# A helical minibinder on the strands and loops of a DUF427 protein

The binder covered a patch of strands and connecting loops on a DUF427 domain-containing protein from Salinisphaera, a surface that mixed nonpolar side chains with polar and acidic ones. All structures and changes in binding described here came from computation, not experiment.

Target sequence: MPAYFDNRIELHEHAGQLCVYAGPQLIGQTDTALRLAERGYADRFYLPWSAIESHCLQRSDKQTYCPYKGDTRYYHVVIDDVSYDNAAWVYPQPRSEMAAIAGRIAFDHPQVTLEIAPRQ

Starting binder, 92 residues: RKLFEKLGLSADDLERLGKGDEKFADKMLKNNIRLSQYFARRNFKKMLKLFEKNLKEAKPGESRLDIRKRTKKQFRKKLKKKIRKEVKKELQ

Each variant carried mutations in the binder and was compared with the template, the best design up to that point.

## Helix 4 along the target's loops

The first mutation, phenylalanine 51 to isoleucine, replaced a ring that lay against target Gly23 and Pro24. It was predicted to be deleterious. No reliable binding pose emerged, perhaps because a branched side chain could not cover this loop as a flat ring did.

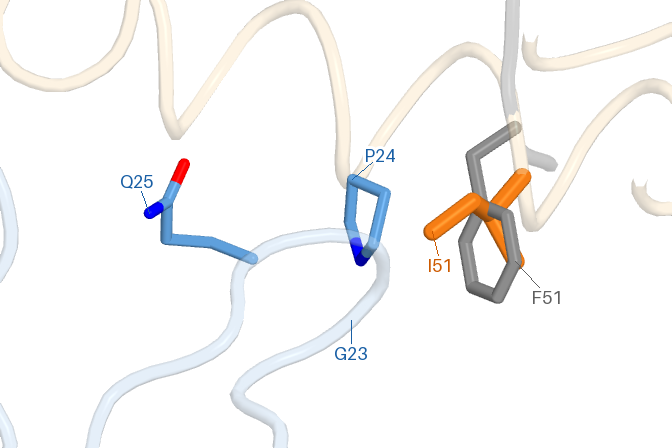
Phenylalanine 51 (gray) to isoleucine (orange), overlaid on the template's pose, with target Gly23, Pro24 and Gln25 in blue. The close-ups each come from a single predicted structure, whose polar contacts are dashed; the discussion ignores those that don't recur across predictions.

Isoleucine 33 to methionine came paired with phenylalanine 44 to histidine. Ile33 had no lasting target contact, while Phe44 touched target Pro24, Gln25, Ile79 and Val82. The variant ranked higher and became the template. Met33 also stayed clear of the target, and His44 kept the packing except at Pro24 while adding a hydrogen bond to target Tyr84. That bond was a plausible source of the gain, though the mutations were not separated.

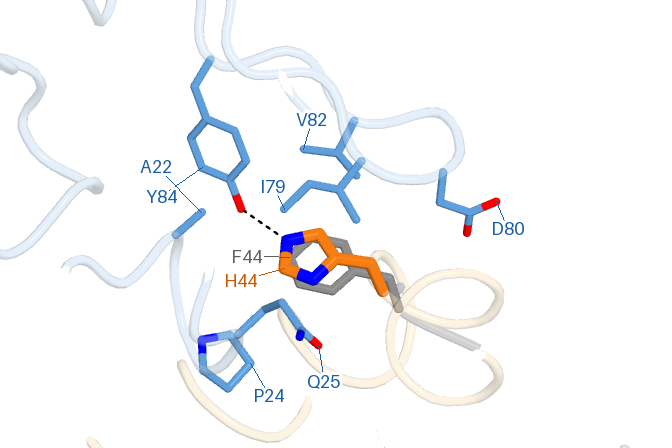
Phenylalanine 44 to histidine, near target Pro24, Gln25, Ile79, Val82 and Tyr84.

Histidine 44 to tryptophan, with phenylalanine 51 to methionine, altered both the Tyr84 partner and the ring on target Pro24. The result was a large predicted loss. The complex could not be modelled with confidence; crowding at 44, the missing ring at 51, or both may have been responsible.

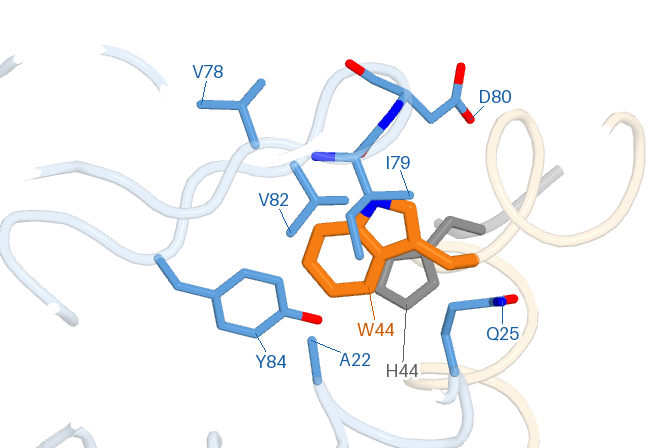
Histidine 44 to tryptophan, overlaid on the template's pose near target Gln25, Ile79, Val82 and Tyr84.

## Charged side chains on helices 4 and 5

Arginine 68 to lysine changed a residue that rested on target Tyr21 and Pro24 and formed a salt bridge with Glu115. It was predicted to be neutral, and Arg68 stayed. Lysine preserved those contacts and hydrogen-bonded to target Thr113, so the two long, positive side chains appeared interchangeable.

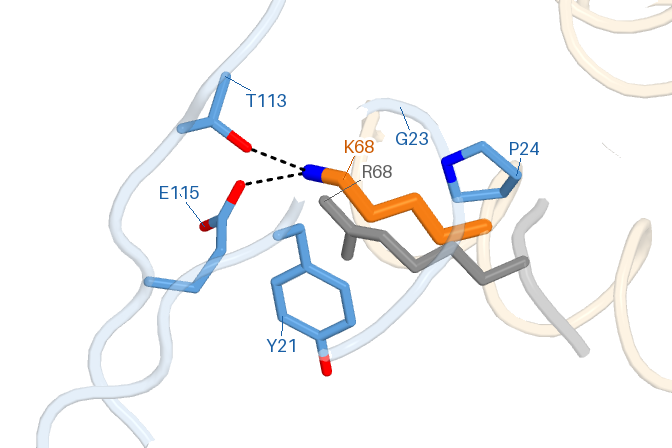
Arginine 68 to lysine, beside target Tyr21, Pro24, Thr113 and Glu115.

Lysine 45 to glutamate reversed the charge of a residue that paired with target Asp81 and touched Val82. The variant ranked level with the template and was set aside. Glutamate lost the salt bridge but still met Val82. The bridge was probably worth little, as is common for charge pairs exposed to water.

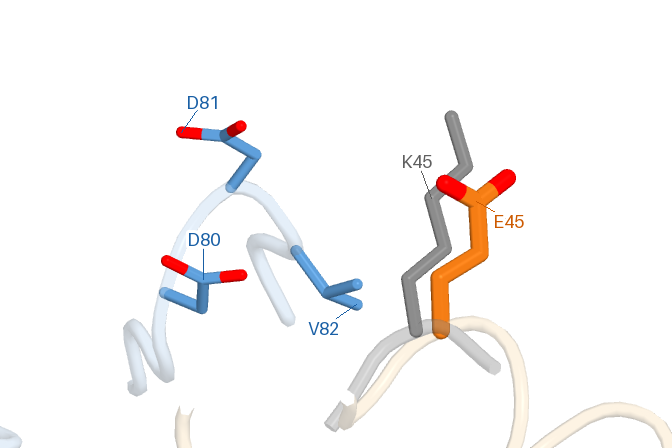
Lysine 45 to glutamate, beside target Asp80, Asp81 and Val82.

Arginine 68 to alanine cut back the side chain spanning target Tyr21, Pro24 and Glu115. This was expected to enhance affinity and was carried forward. Ala68 touched only Pro24, but binder Leu65 now packed against target Tyr21 and Glu115, and binder Lys69 took over the salt bridge. Neighbors apparently did arginine's work without the cost of pinning down its flexible chain.

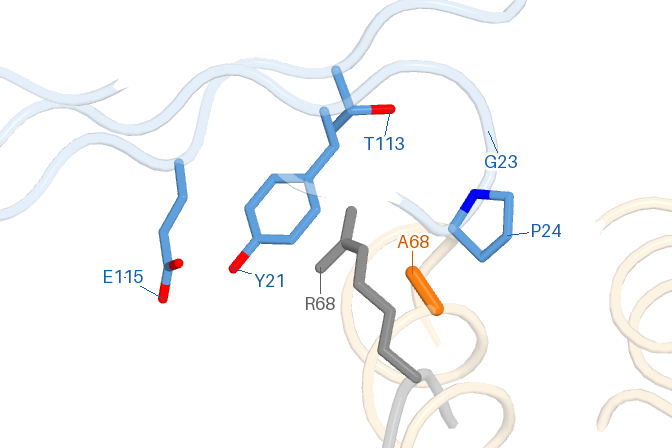
Arginine 68 to alanine, facing target Tyr21, Pro24 and Glu115.

## The contact face of helix 4

Methionine 47 to phenylalanine and leucine 48 to arginine replaced residues lying on target Pro24 and Val82, respectively. Together they were predicted to be strongly deleterious. No convincing pose was found. A rigid ring may have fitted poorly at 47, or a charge may have been unwelcome against valine.

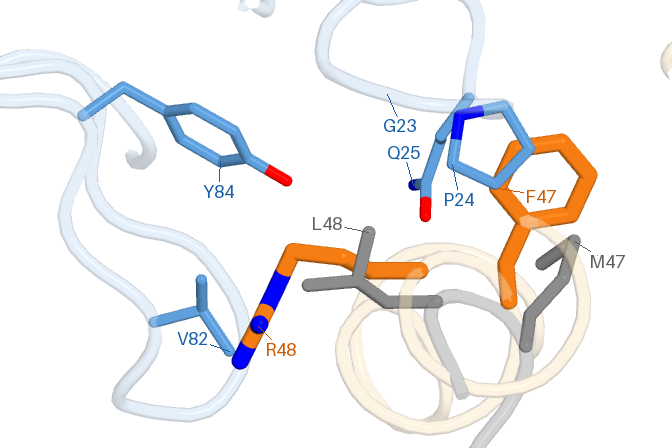
Methionine 47 to phenylalanine and leucine 48 to arginine, overlaid on the template's pose near target Pro24, Gln25 and Val82.

Next came glutamine 37 to leucine with lysine 45 to arginine. Gln37 hydrogen-bonded to target Glu53, while Lys45 touched Val82 and made a backbone hydrogen bond with Asp80. The variant was expected to be a weaker binder. Leu37 packed on target Gln25, Glu53 and Cys56, Arg45 bridged to Asp81, and binder His44 lost a backbone bond to Asp80. Putting a nonpolar group against Glu53 may have cost more than the new contacts returned.

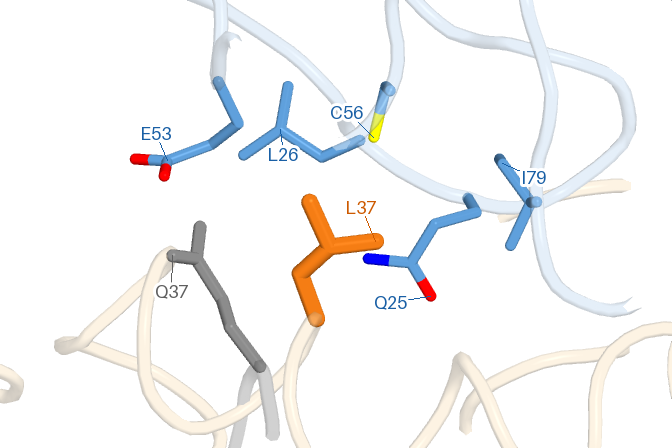
Glutamine 37 to leucine, among target Gln25, Leu26, Glu53 and Cys56.

Phenylalanine 51 to tyrosine added a hydroxyl to the ring over target Gly23 and Pro24. The prediction was neutral, so Phe51 remained. Tyrosine packed on the same residues, suggesting that the aromatic face was what counted.

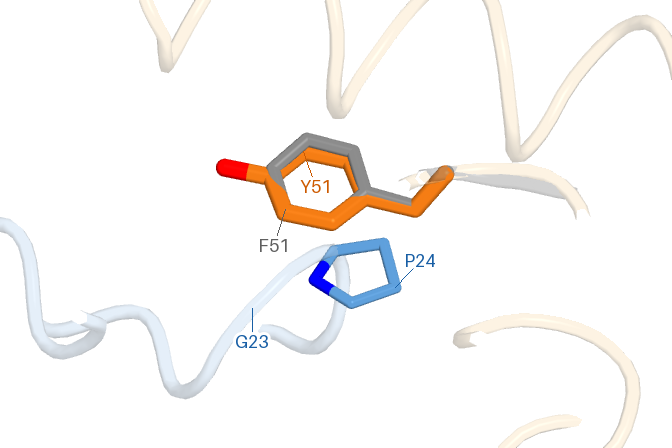
Phenylalanine 51 to tyrosine, over target Gly23 and Pro24.

## Contacts with the target's strands

Leucine 65 to tryptophan enlarged a residue seated against target Tyr21 and Glu115. It was expected to reduce affinity sharply. The pose became uncertain, possibly because the bulky indole did not fit between helix and strands.

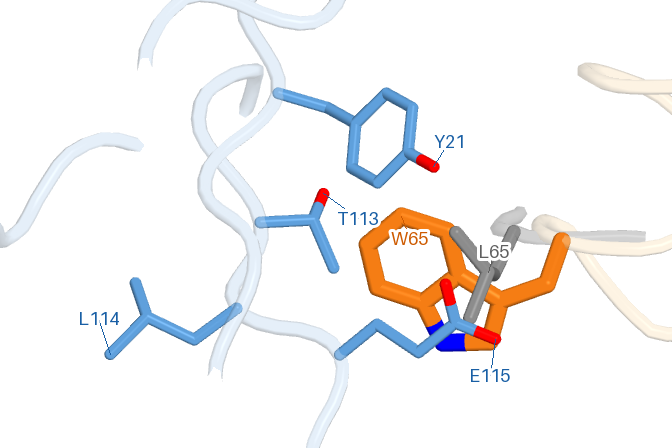
Leucine 65 to tryptophan, near target Tyr21, Thr113 and Glu115.

Histidine 44 to asparagine removed a ring that, in this template, packed on target Gln25, Ile79 and Val82 and hydrogen-bonded to Gln25 and Tyr84. The variant ranked far lower, with no dependable pose. Asparagine can also form hydrogen bonds, but it likely lacked the reach and packing surface that histidine and phenylalanine offered.

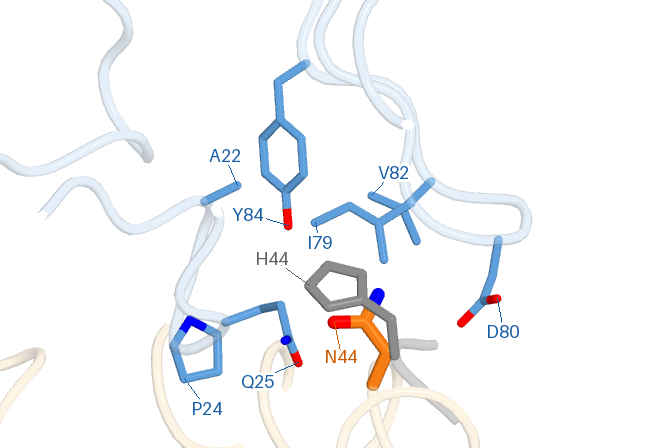
Histidine 44 to asparagine, among target Gln25, Ile79, Val82 and Tyr84.

Histidine 44 to leucine and leucine 65 to glutamine changed the partners of target Tyr84 and Tyr21 at once. A much weaker binder was expected. Its placement was unresolved, and either the loss of the ring at 44 or the added polarity at 65 could have been the cause.

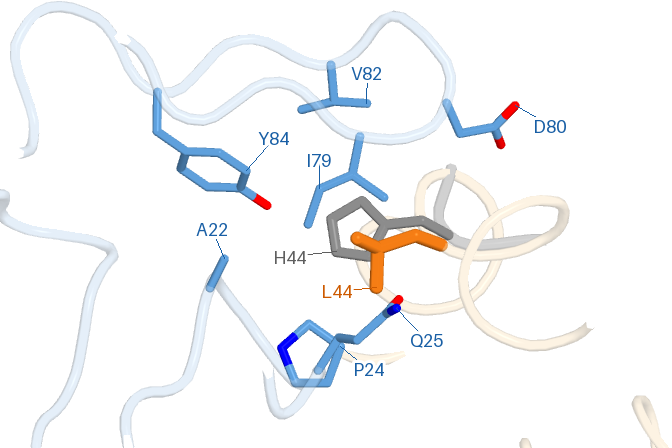
Histidine 44 to leucine, overlaid on the template's pose near target Gln25, Ile79, Val82 and Tyr84.

Alanine 68 to isoleucine extended a side chain that reached only target Pro24. The mutation was predicted to be beneficial and entered the template. Ile68 packed on target Tyr21, Pro24 and Thr113, and binder Arg64 also reached Thr113. Given the results with arginine, lysine and alanine, this site seemed to prefer compact, nonpolar bulk.

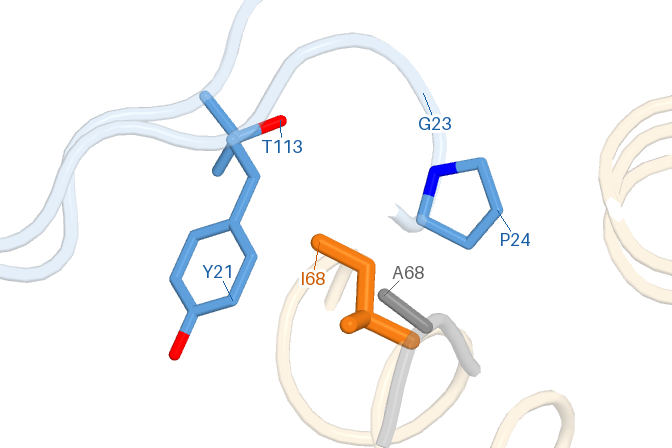
Alanine 68 to isoleucine, against target Tyr21, Pro24 and Thr113.

## Across both helices

Phenylalanine 51 to lysine was combined with leucine 65 to isoleucine. Phe51 covered target Gly23 and Pro24, and Leu65 touched Tyr21, Thr113 and Glu115. The predicted loss was large, and no trustworthy pose remained. The earlier results at 51 made the missing ring the likelier cause.

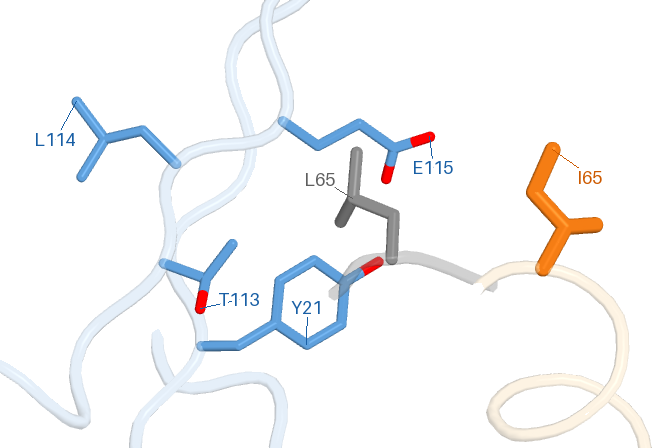
Leucine 65 to isoleucine, overlaid on the template's pose near target Tyr21, Thr113 and Glu115.

Leucine 65 to isoleucine was then paired with alanine 40 to glycine, at a position that only grazed target Gln25. This variant ranked higher and became the template. Ile65 kept leucine's partners, and Gly40 still only brushed Gln25. Binder Gln37 gained packing on target Leu26 and binder Arg41 a backbone hydrogen bond with Gln25, while His44 stopped packing there. Helix 4 may have settled differently, but neither mutation could be credited alone. Isoleucine was evidently tolerated at 65, which pointed again to Lys51 in the previous variant.

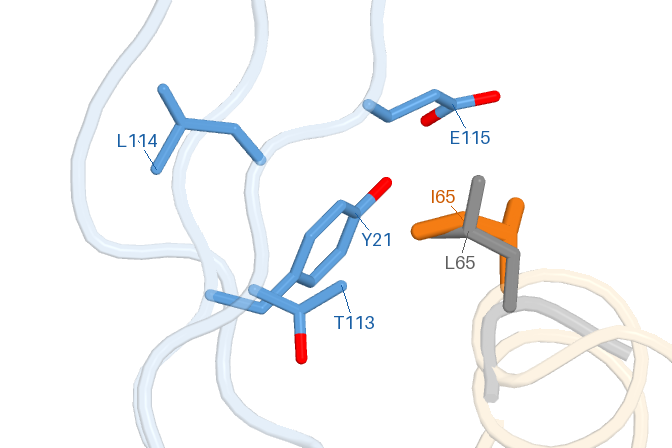
Leucine 65 to isoleucine, against target Tyr21, Thr113 and Glu115.

Glutamine 37 to threonine came with arginine 64 to tyrosine. Gln37 hydrogen-bonded to target Gln25 and the Leu26 backbone, and Arg64 leaned on Thr113. The pair was expected to reduce affinity greatly. Thr37 merely packed on target Glu53, and Tyr64 made only glancing contact with Pro110 and Thr113. Threonine was probably too short for glutamine's bonds, though looser packing at 64 could also have contributed.

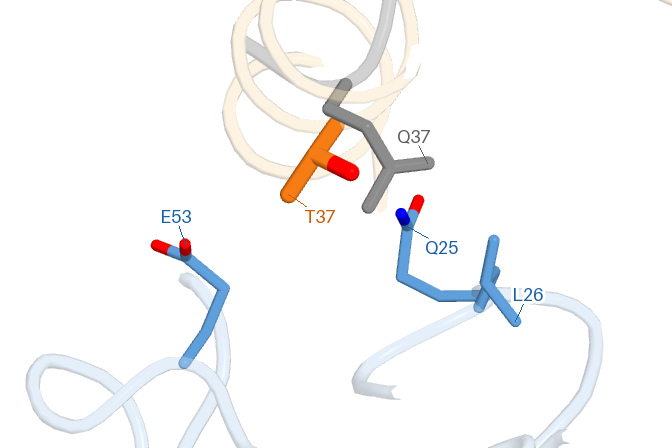
Glutamine 37 to threonine, near target Gln25, Leu26 and Glu53.

Phenylalanine 51 to glutamine put an amide in place of the ring on target Gly23 and Pro24. It was predicted to be strongly deleterious. As with every nonaromatic residue tried here, the pose was unreliable, consistent with the loop needing a ring.

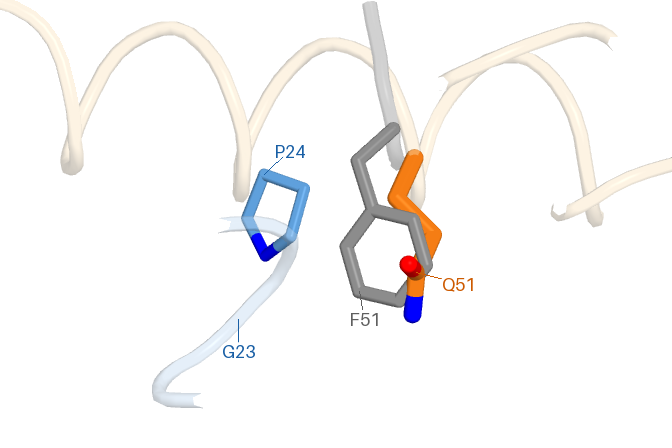
Phenylalanine 51 to glutamine, overlaid on the template's pose beside target Gly23 and Pro24.

## The whole interface

The best design carried Met33, Gly40, His44, Ile65 and Ile68. It ranked far higher than the start, and its interface was modelled with confidence.

Final binder: RKLFEKLGLSADDLERLGKGDEKFADKMLKNNMRLSQYFGRRNHKKMLKLFEKNLKEAKPGESRIDIIKRTKKQFRKKLKKKIRKEVKKELQ

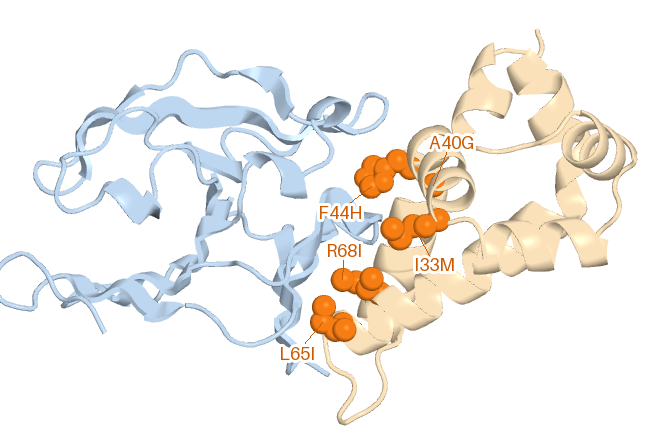
The final complex, with the target pale blue, the binder pale orange and side chains that differ from the start as orange spheres.

The predictions favored an aromatic ring, phenylalanine or tyrosine, at binder position 51 over target Gly23 and Pro24. At 44 they favored histidine, packed on target Ile79 and Val82 and bonded to Tyr84. At 65 and 68 they favored medium-sized aliphatic side chains against target Tyr21 and Thr113. Paired mutations gave less direct support for keeping binder Gln37 as a hydrogen-bonding partner, Met47 and Leu48 as nonpolar packing, and Arg64 beside target Thr113.

The salt bridges from 45 and 68 appeared dispensable. The changes to avoid, by these predictions, were removing the ring at 51, shrinking 44 to asparagine and enlarging 65 to tryptophan.